# A nanobody against the helical face of YcgZ

The binder covers a largely helical surface of YcgZ, a two-component-system connector protein from Enterobacterales. Leucines give this surface a hydrophobic patch, accompanied by polar and charged side chains.

Target sequence: MQQQRWTPGTNKALAPRFEMADMDIPTQQETLGQIVADILRAGQSVNRKAICARLLTKLDGVSSKEMEKHYHGLLALVLGRE

Starting nanobody (VHH), 126 residues: EVQLVESGGGLVQAGGSLRLFCAASGFSVDYRTMAWLRQAPGKRREWVADILMDGRTGYADSVKDRFTISRDNAKNTVSLQMNSLKPEDTAIYFCARGKPRDVFEHIRDVDRVDYWGQGTQVTVSS

Every structure and binding outcome here is computed rather than measured. Numbering runs sequentially along each chain, without an antibody scheme.

At the start, the binder's CDR1 loop reaches target Leu56, Asp60, His72, Leu75, Leu79 and Arg81. CDR2 also meets target Leu79 and Arg81, while CDR3 lies along target Lys49, Ala53, Leu56 and Asp60. Each round alters the current lead, the best binder design so far, and is judged against it.

## CDR2 and CDR3, from target Leu79 to Lys49

Q: Does M53I raise, lower or preserve binding to the target?

A: It roughly preserves predicted binding, and the starting design remains the current lead. In CDR2, Met53 rests against target Leu79 and makes a backbone hydrogen bond to target Arg81. Isoleucine does the same, so either hydrophobic side chain seems to serve.

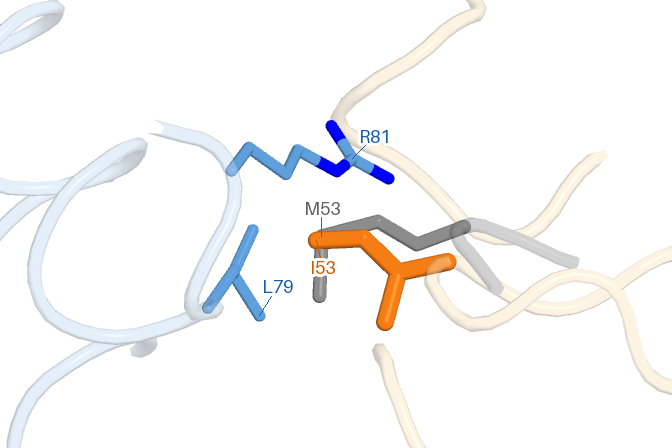
M53I beside target Leu79 and Arg81, with the old side chain in gray, the new one in orange and target residues in blue. The close-ups each come from a single predicted structure, whose polar contacts are dashed; the discussion ignores those that don't recur across predictions.

Q: Would F104Y help or hurt the interaction?

A: It is predicted to hurt, so Phe104 stays. This CDR3 ring lies against target Lys49, whereas tyrosine cannot be placed reliably. The only addition is a hydroxyl, which suggests that a polar tip or extra length fits poorly here.

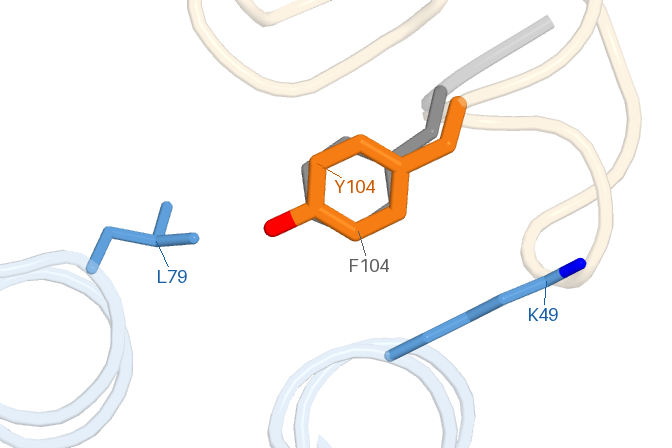
F104Y with target Lys49 and Leu79.

Q: How does R101E change binding?

A: It boosts predicted binding, and the variant becomes the current lead. Arginine and glutamate alike only graze target Lys49 and Ala53 from CDR3, and binder Asp30 loses its salt bridge to target Arg81, so direct contacts do not explain the gain. One possibility is that a negative charge is more comfortable than a positive one near the target lysine.

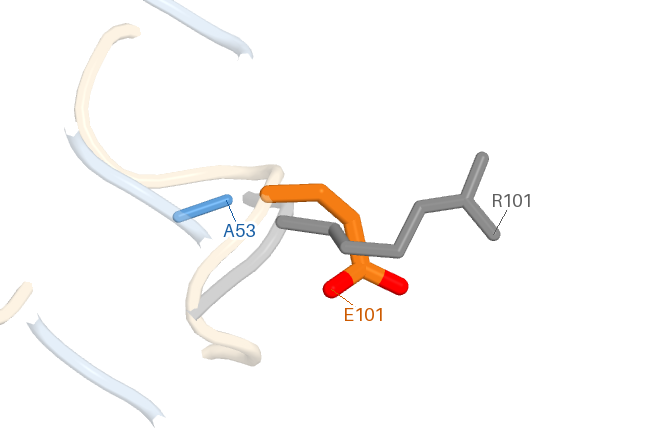
R101E near target Ala53.

## CDR1 over the target's leucines

Q: Does R32Y favour or disfavour binding?

A: It disfavours binding in the prediction and is dropped. Binder Arg32 leans on target Leu56 and forms a salt bridge with target Asp60. Tyrosine, whose position is uncertain, cannot offer the same combination of a flexible hydrocarbon stem and a charged tip.

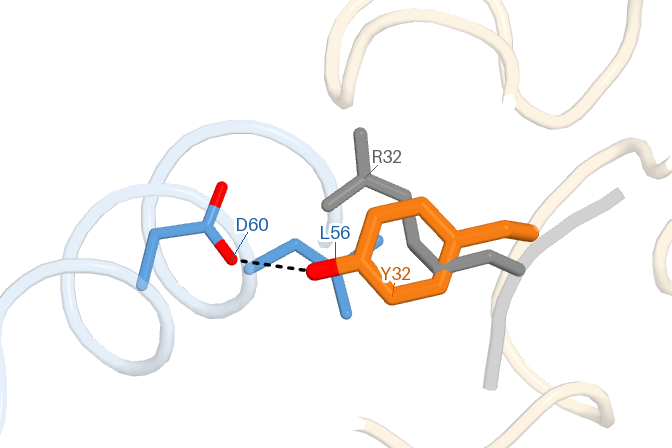
R32Y with target Leu56 and Asp60.

Q: Is binding raised, lowered or preserved by Y31Q?

A: Predicted binding is sharply lowered, so Tyr31 stays. In the current lead, its ring sits against target His72 and Leu75, while glutamine finds no well-defined place. A flexible amide is probably a poor replacement for a broad, flat aromatic surface.

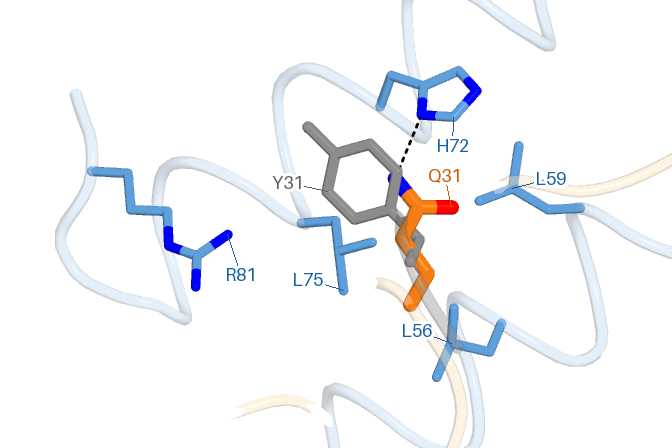
Y31Q among target Leu56, Leu59, His72, Leu75 and Arg81.

## CDR3 beside target Leu56

Q: Does P100L help or hurt at the interface?

A: It hurts badly in the prediction and is set aside. Binder Pro100 touches target Leu56, but the leucine replacing it has no dependable placement. A hydrophobic neighbour does not guarantee room for a larger hydrophobic side chain, and bulk may be the difficulty.

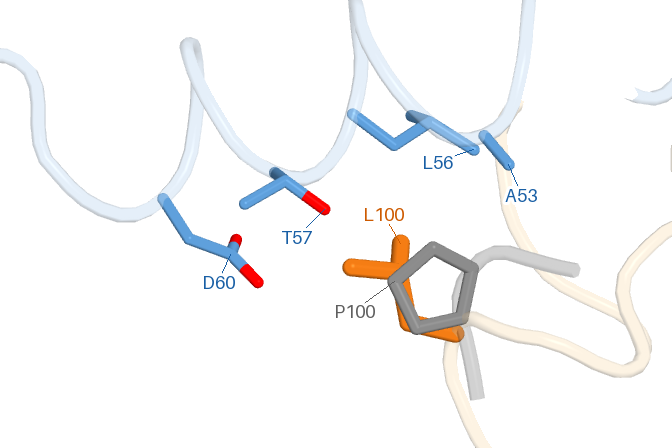
P100L with target Ala53, Leu56, Thr57 and Asp60.

Q: What does P100N do to binding?

A: It boosts modelled binding and joins R101E in the current lead. Asn100 keeps the contact with target Leu56 and adds hydrogen bonds to target Thr57 and Asp60. Elsewhere, binder Asp30 regains its salt bridge to target Arg81, binder Met53 reaches target Cys52, and binder Asp114 no longer sits near the like charge of target Asp60.

Proline's rigidity thus appears dispensable. Asparagine and leucine branch similarly, so their opposite outcomes probably owe more to the amide's ability to satisfy polar neighbours than to shape.

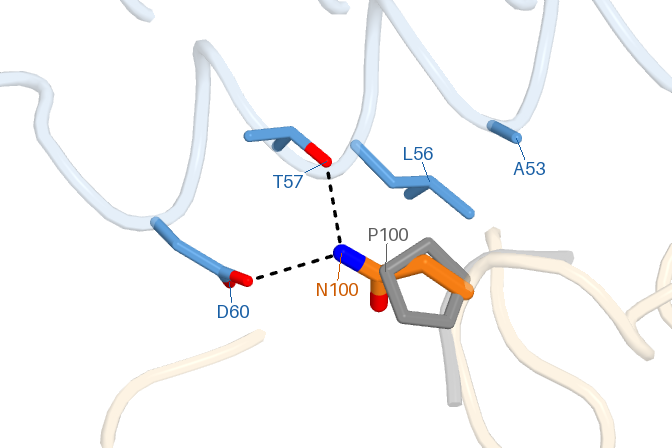
P100N with target Ala53, Leu56, Thr57 and Asp60.

## The leucine patch and its borders

Q: Is binding favoured or disfavoured by Y31I?

A: It is predicted to be strongly disfavoured, and the current lead stands. Binder Tyr31 now spans target His72, Leu75, Ala76, Leu79 and Arg81. Isoleucine reaches only target Leu56 and Leu75, and binder Met53 loses touch with target Cys52. Hydrophobicity alone seems insufficient without the ring's reach.

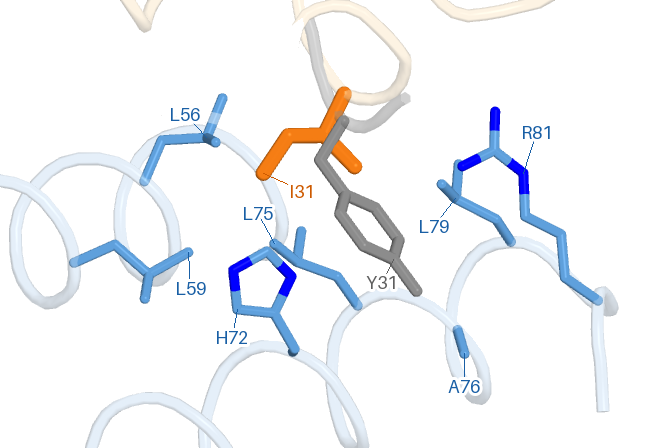
Y31I amid target residues including Leu56, His72, Leu75 and Leu79.

Q: With Asn100 in the binder, does R32Y raise, lower or preserve binding?

A: It greatly lowers computed binding, and Arg32 stays. The arginine lies against target Leu56, while tyrosine again has no clear position. Arg32 shows no salt bridge to target Asp60 in this lead, so losing that pairing cannot be the whole explanation. The rigid ring may simply fit poorly.

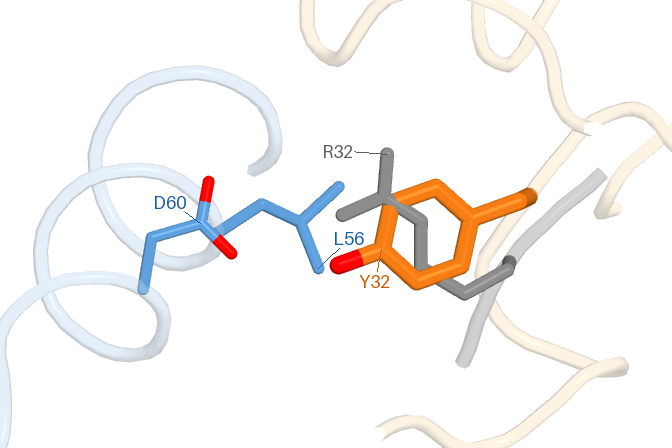
R32Y beside target Leu56 and Asp60.

Q: Would M53V+E105D help or hurt the interaction?

A: The pair is expected to hurt, and neither substitution is kept. In CDR2, Val53 still meets target Leu79 but lacks methionine's contact with target Cys52 and the backbone hydrogen bond to target Arg81. In CDR3, Asp105 retains glutamate's salt bridge to target Lys49. Suspicion falls on the shorter valine, though this round cannot separate the substitutions.

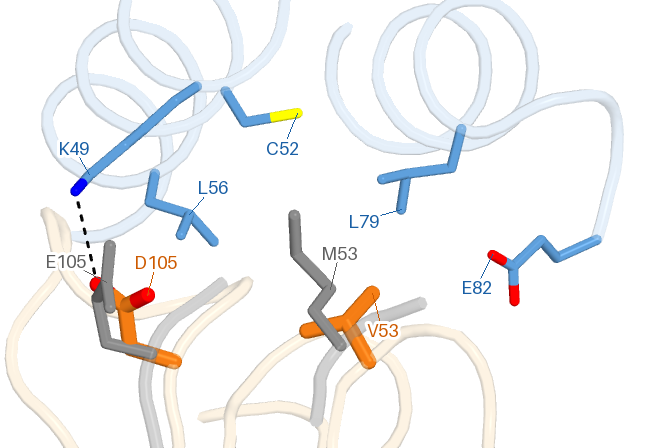
M53V+E105D with target Lys49, Cys52, Leu56, Leu79 and Glu82.

Q: How does Y31D alter binding?

A: It severely erodes predicted binding and is discarded. Where binder Tyr31 covers target His72, Leu75, Ala76, Leu79 and Arg81, aspartate cannot be positioned with confidence. Even with an arginine nearby, putting a short, charged group among leucines probably sacrifices packing and carries a cost for shedding water.

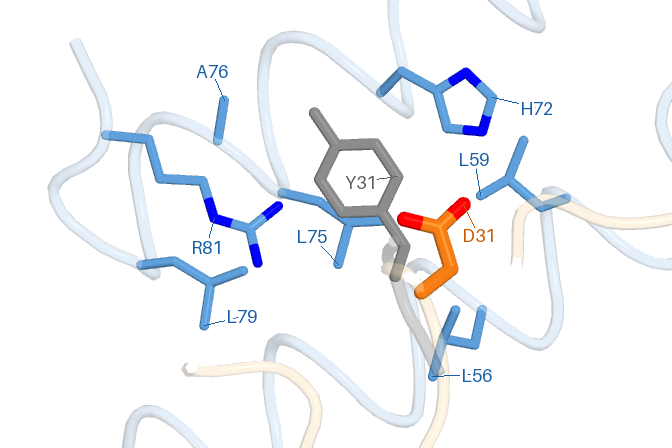
Y31D laid onto the earlier design's pose, near target His72, Leu75, Leu79 and Arg81.

Q: Does M53I+T57I favour or disfavour binding?

A: It favours predicted binding, and both CDR2 substitutions enter the current lead. Ile53 keeps the packing against target Leu79 and the backbone hydrogen bond to target Arg81, but gives up target Cys52. Binder position 57 makes no lasting target contact as threonine or isoleucine, and binder Glu105 loses its salt bridge to target Lys49.

These contacts leave the gain unexplained. M53I alone is about neutral in the starting design, but T57I is never tested alone, so the credit belongs to the pair.

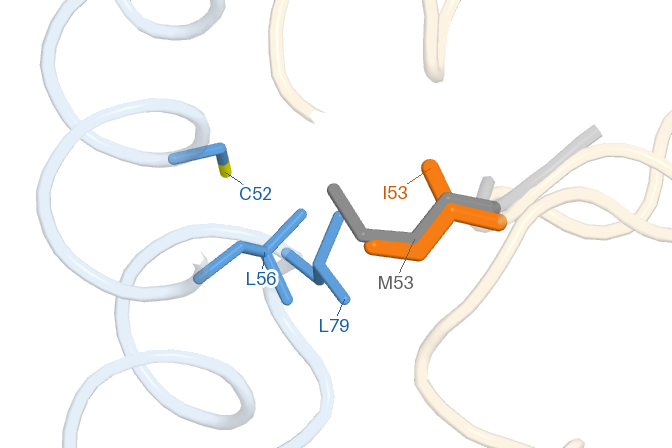
M53I with target Cys52, Leu56 and Leu79.

Q: Will Y31R+E101L raise, lower or preserve binding?

A: It lowers modelled binding steeply, so the current lead is unchanged. Binder Tyr31 contacts target His72, Leu75, Leu79 and Arg81, while binder Glu101 only brushes target Lys49 and Ala53. Neither replacement has a trustworthy position. Earlier rounds make the lost ring the likelier cause, but removing the negative charge could contribute.

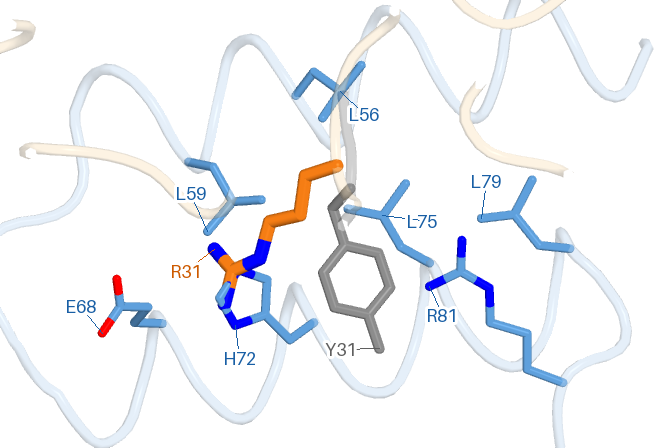
Y31R laid onto the earlier design's pose, near target Glu68, His72, Leu75, Leu79 and Arg81.

## Around target Lys49, Leu75 and Leu79

Q: Does E105D on its own help or hurt?

A: Neither, really: predicted binding is about the same, and Glu105 stays. This binder glutamate now hardly reaches target Lys49, whereas aspartate forms a salt bridge with it. Such a bridge may gain little over each charge's interaction with water. The result also adds to the suspicion of valine in M53V+E105D, although the background differs.

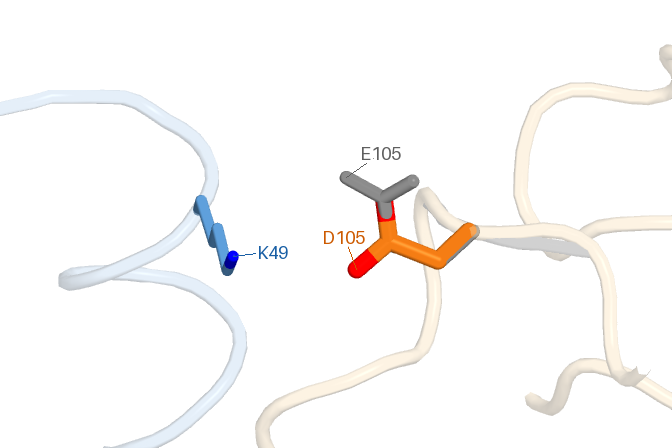
E105D beside target Lys49.

Q: What effect does Y31S have on binding?

A: It erodes computed binding heavily and is not kept. Binder Tyr31 lies across target His72, Leu75, Leu79 and Arg81, while serine's placement is unresolved. Serine also carries a hydroxyl, but that group apparently cannot compensate for the missing ring.

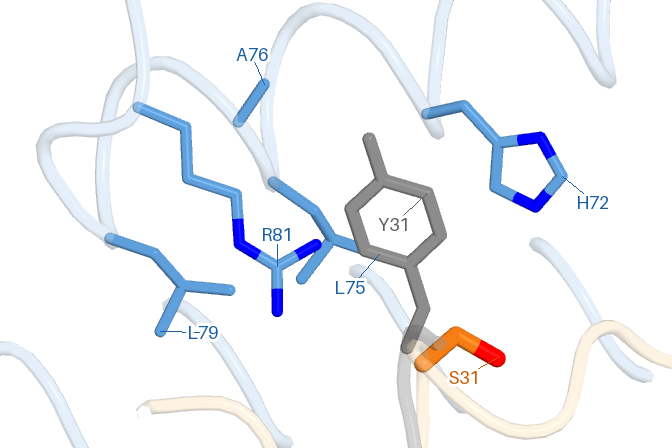
Y31S laid onto the earlier design's pose, with target His72, Leu75, Ala76, Leu79 and Arg81.

Q: Would I53V+F104N favour or disfavour binding?

A: It strongly disfavours predicted binding, and both substitutions are dropped. Binder Ile53 engages target Leu79 and Arg81, and binder Phe104 now nestles against target Arg48, Lys49, Cys52 and Leu79. Neither new residue can be located reliably. Both substitutions remove nonpolar surface around target Leu79, so either or both may be responsible.

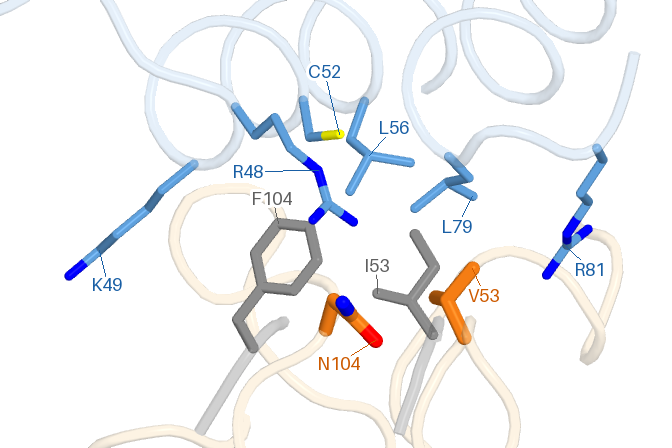
I53V+F104N laid onto the earlier design's pose, near target Arg48, Lys49, Cys52, Leu79 and Arg81.

Q: Does F104Q raise, lower or preserve binding?

A: It lowers predicted binding by a wide margin, so Phe104 stays. The ring's packing against target Arg48, Lys49, Cys52 and Leu79 dwindles to glutamine's glancing contact with Lys49 and Leu79. Binder Tyr31 also loses target Leu79. Arginine and lysine have hydrocarbon stems, which may explain why a nonpolar ring suits this charged neighbourhood.

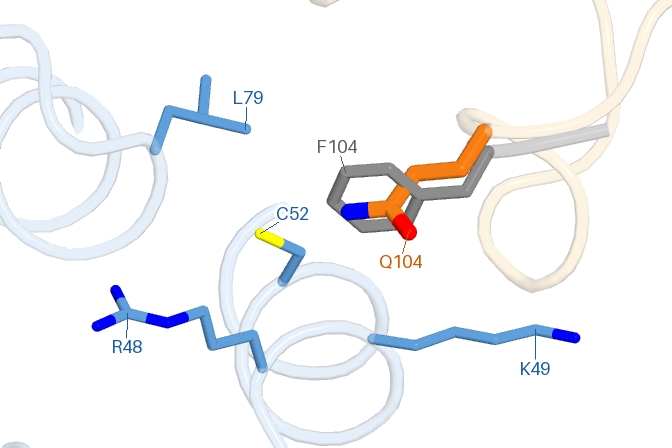
F104Q with target Arg48, Lys49, Cys52 and Leu79.

## The whole interface

The best design overall carries M53I+T57I+P100N+R101E. It is predicted to bind far better than the starting nanobody, with moderate confidence in the modelled interface.

Final sequence: EVQLVESGGGLVQAGGSLRLFCAASGFSVDYRTMAWLRQAPGKRREWVADILIDGRIGYADSVKDRFTISRDNAKNTVSLQMNSLKPEDTAIYFCARGKNEDVFEHIRDVDRVDYWGQGTQVTVSS

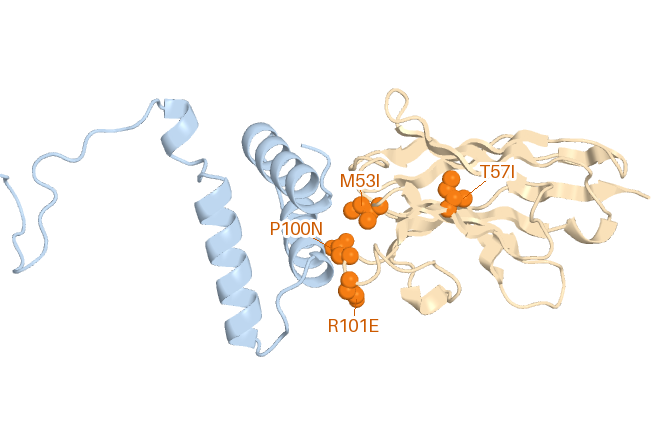
The final complex, with the target in pale blue, the binder in pale orange and side chains that differ from the start as orange spheres.

The predictions favour a binder anchored by aromatic rings: Tyr31 across target His72, Leu75, Leu79 and Arg81, and Phe104 against target Arg48, Lys49, Cys52 and Leu79. Around target Leu56 and Asp60, they favour side chains that combine packing with polar bonding, namely binder Arg32 and Asn100, supported by binder Arg97 and Val103, which go untested.

At binder position 53, they accept methionine or isoleucine against target Leu79, with isoleucine coming out ahead when paired with binder Ile57. They prefer glutamate to arginine at binder position 101, and either acidic residue serves at 105.

In the binder, the predictions advise against trading Tyr31 for a polar, charged or smaller aliphatic residue, adding polarity at 104, or placing tyrosine at 32 or leucine at 100. Valine at 53 also looks unpromising, though it is tested only alongside other substitutions.